Client: The target is a META domain-containing protein.

Target sequence: MQEGEWKVVSLGGQNVVTGSPATLLFSEDGQVSGNASCNRLVASYTVRGSEISITPGGTTMMMCPPELMEQEQKMMGLLQAVDTYRIDESGALVLGREAGKQIIARR

Starting nanobody, numbered sequentially along the chain: QVQLQESGGGLVEAGGSLRLSCLGSGLAFELMPMGWFRQAPGKEREFVASINLRSGITNYADSVKGRFTISRDNAKNTVYLQMSSLKPEDTAVYYCAGKTRRLRVVWGQGTQVTVSS

Computed backbone of the complex, before any changes:
């Protein structure tokens, strides 16, 4: 999970918009950072086994095209609710237990 | 809690000018990045202009650069869009928007701008 930048491909069962800049990077020091679709984000995370908890830190504050702002609201909401993680057989990062509330990312 | 209301729309001839206003209510107005968006019939809503928390950094869509100016007056809780050299393709409903600290977007109800040839 902690090596390399993850490109977000799906949010809550829907593909990201074409050309989406959404990314996540999990550092060894317990920080997650990335592009939340419109703004940069920073947060802290803890992991115990397959359980993960993400605590929001901060974001930049800018306006973007409407589709990116809508995606951002969805991504931030899902990140706040993430409770588990796994790497699936294809090598994808799957955040969240419930299929309709997952973040799926690739590197 | 933040509510936005646009005004100043109307019918104007090509080449003319129009000034839109967006009046905000709520305690956090001066802390919000603000923007103008527009939606023409049959098209998706598109970005027009934005202005950051303090009257400094602005951004414009390429289609309006040099013709439109966004500004804000925090004492009056108002954001403006000064439009000049208007073209028929500028015809749209214009929306004011602000972004909260939780990145939720607050939209106004819109004001119609119609540019006749």
């Amino acid at each position: 999970m902690q090596e390399g930048e993850w490109k977000v491909v799906s949010l809550g069962g829907q593909n990201v918009v074409t050309g989406s800049p959404a990314t996540l990077l999990f550092s060894e020091d317990g920080q997650v950072s990335g592009n939340a679709s419109c703004n940069r984000l920073v947060a802290s995370y803890t992991v115990r086994g397959s359980e993960i908890s993400i605590t929001p830190g901060g974001t930049t504050m800018m306006m973007c095209p409407p589709e990116l702002m809508e995606q951002e609201q969805k991504m931030m909401g899902l990140l706040q609710a993430v409770d588990t993680y796994r790497i699936d057989e294809s090598g994808a990062l799957v955040l969240g237990r419930e299929a309709g509330k997952q973040i799926i990312a690739r590197r | 809690q933040v509510q936005l209301q646009e005004s100043g729309g109307g019918l104007v001839e090509a080449g003319g000018s129009l000034r839109l206003s967006c009046l905000g209510s709520g305690l956090a107005f001066e802390l919000m990045p603000m923007g103008w968006f527009r939606q023409a019939p049959g098209k998706e809503r598109e970005f027009v202009a934005s202005i950051n928390l303090r009257s400094g950094i602005t951004n414009y869509a390429d289609s309006v650069k040099g013709r439109f100016t966004i500004s804000r007056d925090n004492a009056k809780n108002t954001v403006y869009l000064q439009m000049s050299s208007l073209k028929p393709e500028d015809t749209a409903v214009y929306y004011c928007a602000g972004k909260t600290r939780r990145l939720r977007v607050v939209w106004g109800q819109g004001t119609q701008v119609t540019v006749s040839s």

Consultant: Every structure and binding outcome here is computed, and none has been checked by experiment.

Client: What does P33Y/T100S do to the nanobody?

Consultant: It brings a large predicted loss. In CDR1, P33 rests against the target's M61 and M63, while T100 in CDR3 only grazes M61. The mutant cannot be placed on the target with confidence, so there are no new contacts to read. Tyrosine may be too bulky for that spot, but the two edits are not separated. The starting sequence remains the working design.

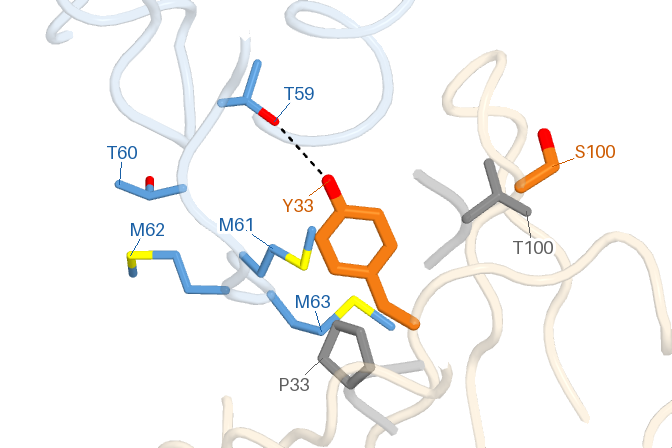
P33Y/T100S near target T59 to M63, with old side chains in gray, new ones in orange and target residues in blue. Each close-up shows one of several predicted models, with close polar atoms joined by dashes; the text goes by what most predictions agree on, which may be fewer bonds.

Client: How about L103F, in CDR3?

Consultant: That mutant is more likely to bind, by the model. L103 lies against the target's N39, T59 and E72. F103 keeps T59 and E72, gives up N39, and reaches the helical residues Q73 and M76. The larger ring plausibly covers more of this patch, with M76 as a nonpolar partner. Although the binder's R45 and W107 lose their contacts with target P66 and M69, respectively, L103F enters the working design.

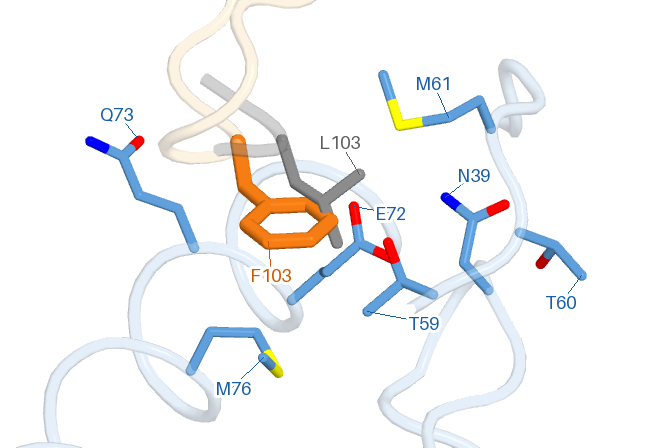
L103F among target N39, T59, M61, E72, Q73 and M76.

Client: And E30L/N52K/T100D?

Consultant: Predicted binding is essentially unchanged. In CDR2, N52 donates a hydrogen bond to the backbone of target M61, whereas K52 only brushes M61 and M62. Binder position 30 has no lasting contact either way, D100 just skims target M61, and the binder's R104 picks up target Q73. A flat result can hide opposing effects. None of these edits is kept.

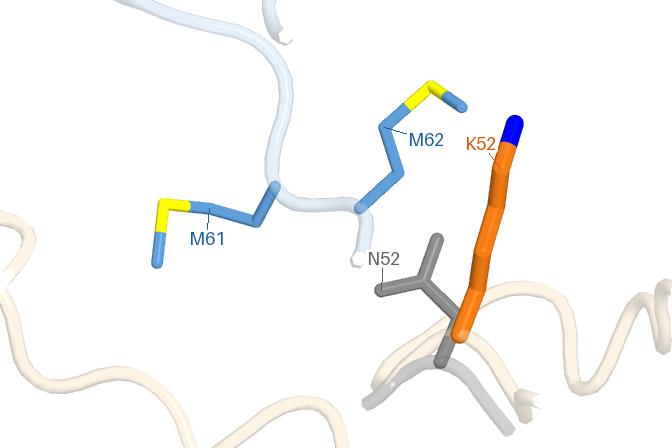
The N52K edit beside target M61 and M62.

Client: What happens with N52K alone?

Consultant: It is expected to hurt. The hydrogen bond to the target's M61 backbone again gives way to a glancing touch, which probably explains the loss, even though binder R45 regains target P66. This suggests that E30L, T100D or both offset the cost in the previous mutant. The working design keeps N52.

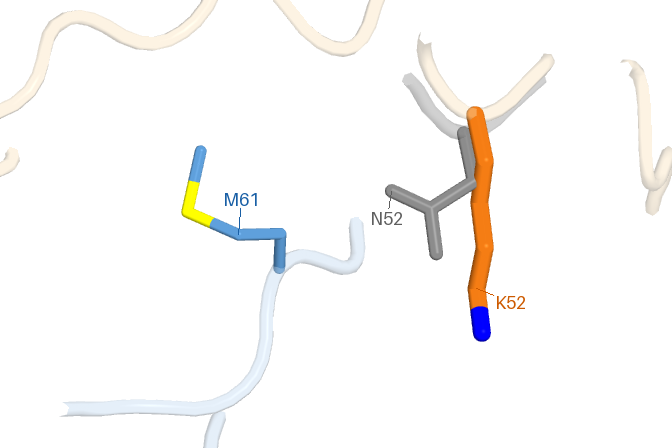
N52K next to target M61.

Client: What about M32A/P33I/N52K?

Consultant: Together they give a large predicted gain. The binder's A32 settles against target M61, where M32 had no steady partner. I33 keeps proline's contacts with target M61 and M63 and adds M62, and K52 trades the hydrogen bond for packing against M61. Elsewhere, binder R45, F47 and K99 gain target P66, M63 and M61, respectively, while K99 leaves M63 and F103 leaves Q73.

A branched, nonpolar isoleucine should suit a loop of consecutive methionines. Since N52K alone is unfavorable, the CDR1 edits probably supply the gain or change how the lysine sits, but neither can be credited individually. All three join the working design.

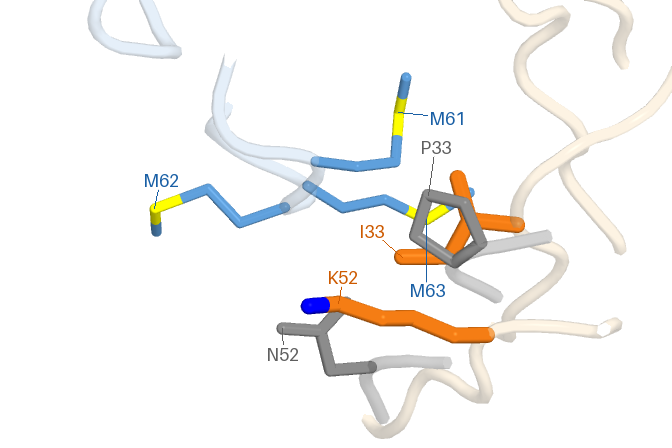
P33I and N52K with target M61, M62 and M63.

Client: How does M34L/K99A fare?

Consultant: It is computed to be strongly unfavorable. K99 in CDR3 forms a salt bridge with target E72, hydrogen bonds to the M62 backbone, and lays its chain along M61 and M69. Alanine does none of this and merely grazes M63. Binder F103 also loses target M61, and R104 loses Q73. Binder position 34 is marginal to the interface as either residue, so removing the lysine is the likelier cause, though it is not isolated. Both edits are dropped.

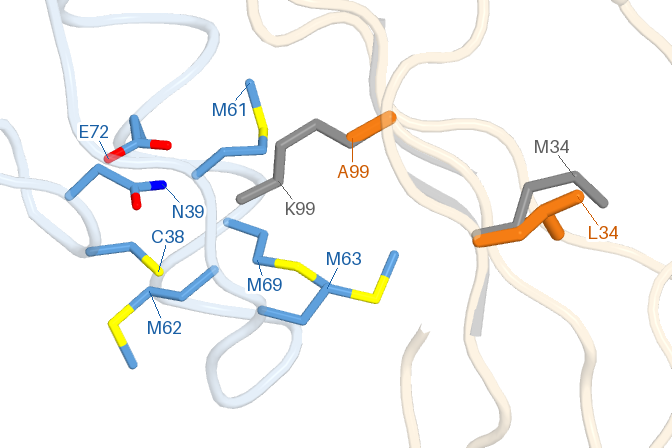
M34L/K99A with target C38, N39, M61, M62, M63, M69 and E72.

Client: What comes of R102G?

Consultant: The model sees no real difference. Neither arginine nor glycine at this CDR3 position holds a steady contact with the target, so there seems to be little to lose by removing the side chain. R102 stays.

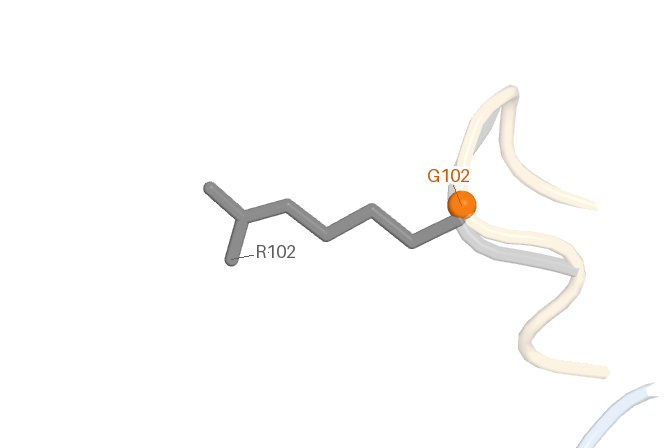
R102G, with no target residue close enough to be drawn.

Client: And T100R?

Consultant: This mutant is far less likely to bind, by the model. Threonine and arginine both only skim target M61, so their own contacts do not explain it. Elsewhere, binder S50 loses target M63 and F103 loses M61. The long, positive side chain may disturb how CDR3 sits, but that is an inference. The working design retains T100.

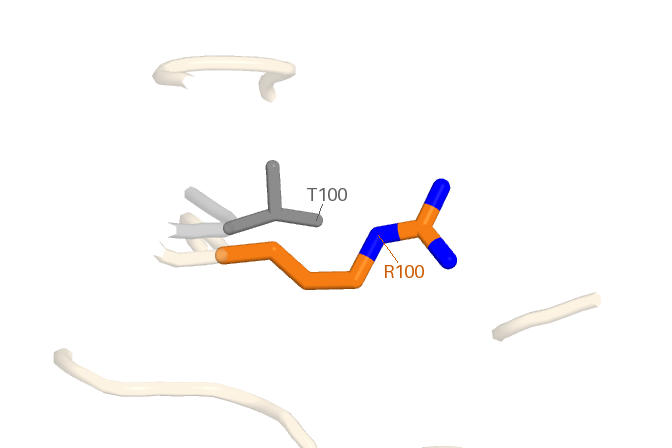
T100R, with no target residue within drawing range.

Client: What is the outcome for G98Y/F103W/R104K?

Consultant: A large predicted loss. In the working design, F103 touches the target's N39, T59, M61, E72 and M76, and W103 swaps N39 for Q73. Binder K104 meets target Q73 as arginine did, and Y98, like glycine, hardly reaches M63. Meanwhile binder A32 and S50 come away from target M61 and M63. The added aromatic bulk could be shifting the binder off the methionine loop, but no single edit can be blamed. None is carried forward.

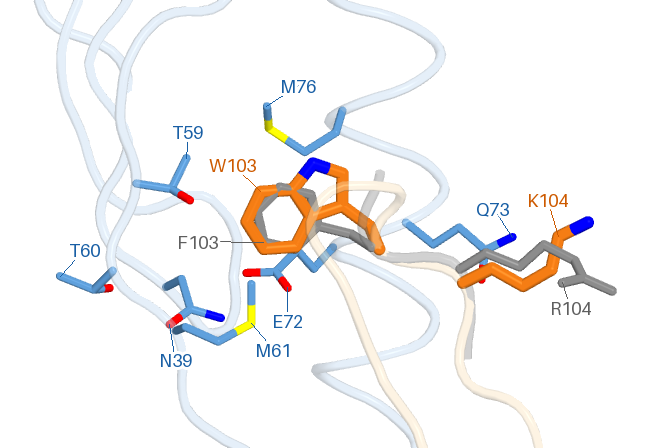
F103W and R104K near target N39, T59, M61, E72, Q73 and M76.

Client: What does K99R do?

Consultant: It is computed to be neutral. Arginine preserves the salt bridge with target E72 and the contact with M69. Its backbone hydrogen bond goes to target M69 instead of M62, and it leans on M63 instead of M61. Set beside the alanine mutant, this suggests that a long, positive side chain matters more than the exact backbone partner. K99 remains.

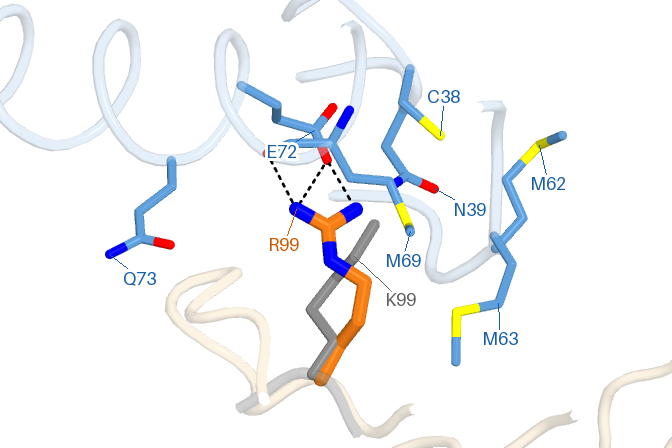
K99R among target C38, N39, M62, M63, M69, E72 and Q73.

Client: How about G98D?

Consultant: The prediction hardly moves. Aspartate, like glycine, makes only passing contact with target M63. Binder position 98 apparently has room for a short side chain, even a charged one, but gains nothing from it. The edit is not adopted.

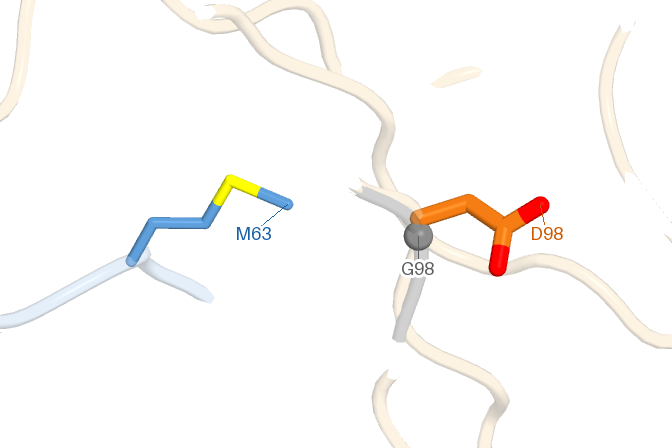
G98D beside target M63.

Client: And I33L/F103G?

Consultant: That pair is expected to hurt badly. The binder's L33 meets the same target methionines as I33, but G103 abandons the ring's contacts with N39, T59, M61, E72 and M76, leaving a faint touch on Q73. Binder A32 also loses target M61, and K99 loses M69. Emptying the patch under position 103 is the most plausible cause, although a cost from leucine's different shape cannot be excluded. The working design is unchanged.

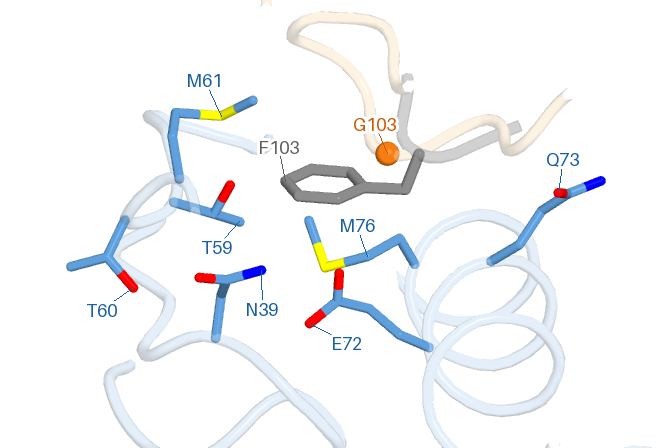
F103G facing target N39, T59, M61, E72, Q73 and M76.

Client: What about F29S/F103H?

Consultant: It is computed to be favorable. The binder's H103 covers the same target residues as phenylalanine and adds hydrogen bonds to T59 and E72. Histidine offers a flat ring with polar nitrogens, which suits a patch that mixes methionines with polar and acidic groups. Position 29 in CDR1 has no steady target contact before or after, so histidine is the likelier source of the gain, though no mutant isolates it. Both edits go into the working design.

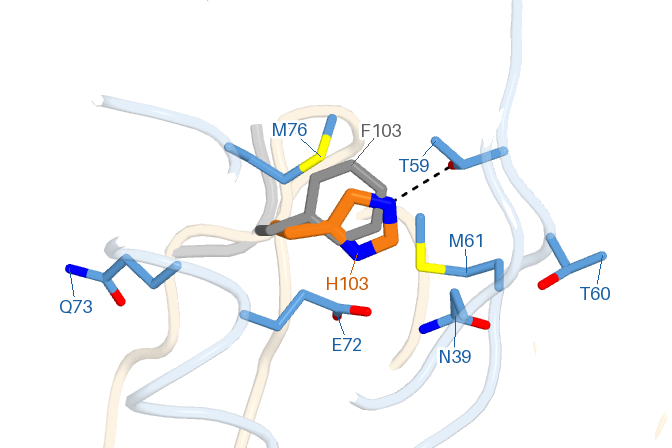
F103H among target N39, T59, M61, E72, Q73 and M76.

Client: How does S50D, in CDR2, turn out?

Consultant: Predicted binding stays level. Aspartate sits against target M63 just as serine does. The binder's A97 gains a contact with M63, and its R102 forms a hydrogen bond to target Q80, yet these additions bring no clear benefit. A longer list of contacts need not mean a better interface. S50 is retained.

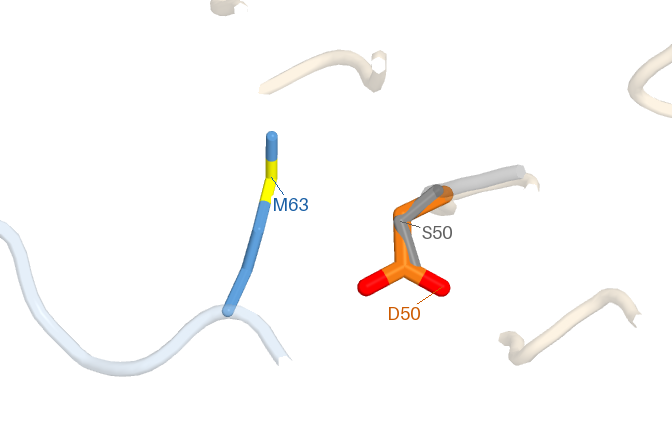
S50D next to target M63.

Client: And S50T/G98A/R104E?

Consultant: The mutant is about as likely to bind as the working design, by the model. Binder T50 still meets target M63, A98 still only brushes it, and E104 keeps arginine's contact with Q73. Around target M63, the binder's A97 and K99 gain contact while F47 loses it. Tolerance of the charge reversal suggests that position 104 does not depend on being positive, which fits its uncharged partner. These edits are left out.

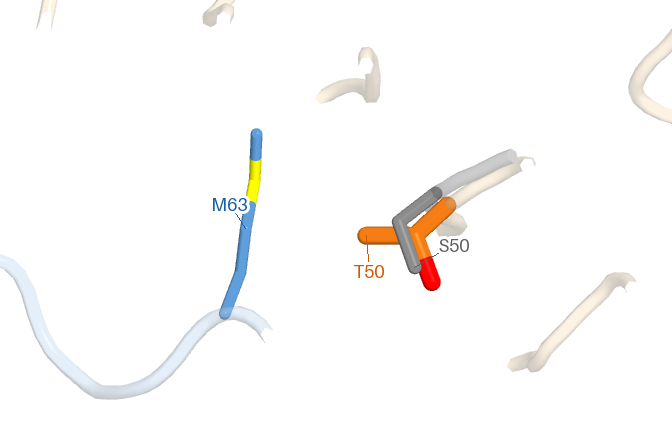
The S50T edit beside target M63.

Client: What does G98R/R102M give?

Consultant: It gives a predicted loss. Binder R98 scarcely touches target M63, like the glycine before it, and M102 lacks the faint contact that R102 now makes with target M76. Further off, binder A32 loses target M61, and V105 loses its backbone hydrogen bond to Q73. Since R102G is neutral in an earlier working design, suspicion falls on bulk at position 98. That would fit the tolerated alanine and aspartate and the poor tyrosine mutant, but neither large residue appears alone. The pair is discarded.

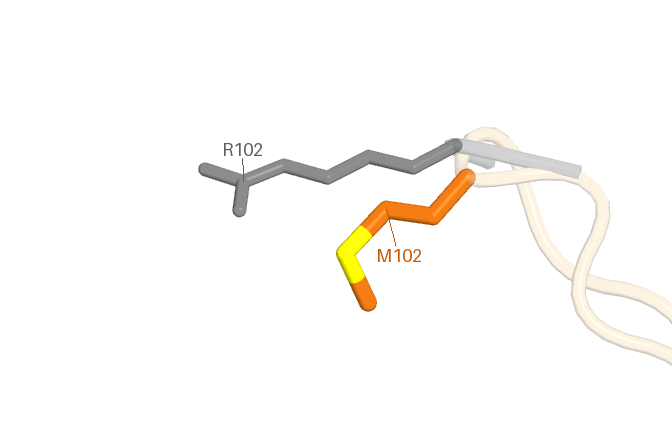
R102M, with no target residue near enough to be shown.

Client: How about S50Y?

Consultant: It is expected neither to help nor to hurt. Tyrosine keeps serine's contact with target M63 and extends to M62, while the binder's F47 loses M63. The ring may simply exchange one nonpolar contact for another. The working design keeps serine.

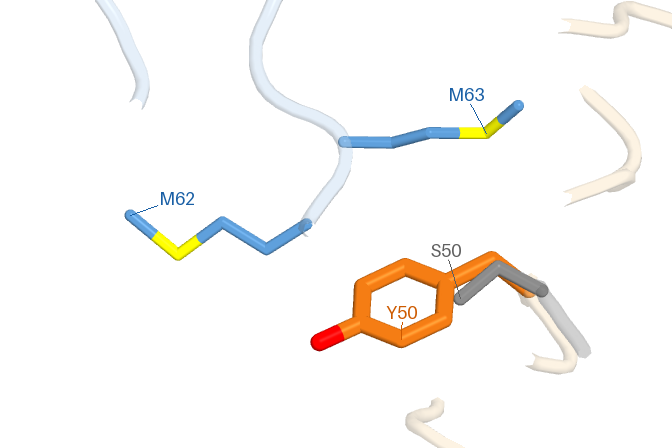
S50Y with target M62 and M63.

Client: Which design comes out best overall?

Consultant: The one carrying F29S/M32A/P33I/N52K/L103H relative to the start. By the model it is far more likely to bind than the starting nanobody, and its interface is predicted with confidence.

Final sequence: QVQLQESGGGLVEAGGSLRLSCLGSGLASELAIMGWFRQAPGKEREFVASIKLRSGITNYADSVKGRFTISRDNAKNTVYLQMSSLKPEDTAVYYCAGKTRRHRVVWGQGTQVTVSS

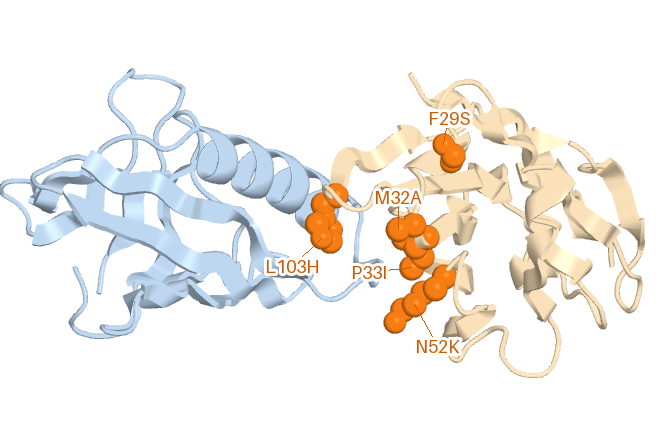
The whole final complex, with the target in pale blue, the binder in pale orange and the side chains that differ from the start as orange spheres.

Client: So what does this target want from a binder?

Consultant: The predictions favor nonpolar cover for the target's M61 to M63 loop. The binder provides it with a small A32 and a branched I33, favored as a set with K52, and with support from F47 and S50. The framework residues F37, R45 and W107 extend that cover over the target's P66 and M69.

In CDR3, they favor a long, positive side chain at 99, lysine or arginine, to pair with target E72. At 103 they favor a moderately sized ring, best of all histidine, which lies against target M61 and M76 while hydrogen bonding to T59 and E72. Binder V105 adds packing against target M69 and a backbone hydrogen bond to Q73. Binder positions 50 and 104 touch the target but accept varied chemistry.

The edits to avoid are T100R and N52K without accompanying changes. On the less certain evidence of combined edits, the predictions also disfavor stripping the side chain from 99 or 103, tyrosine at 33, tryptophan at 103, and large residues at 98.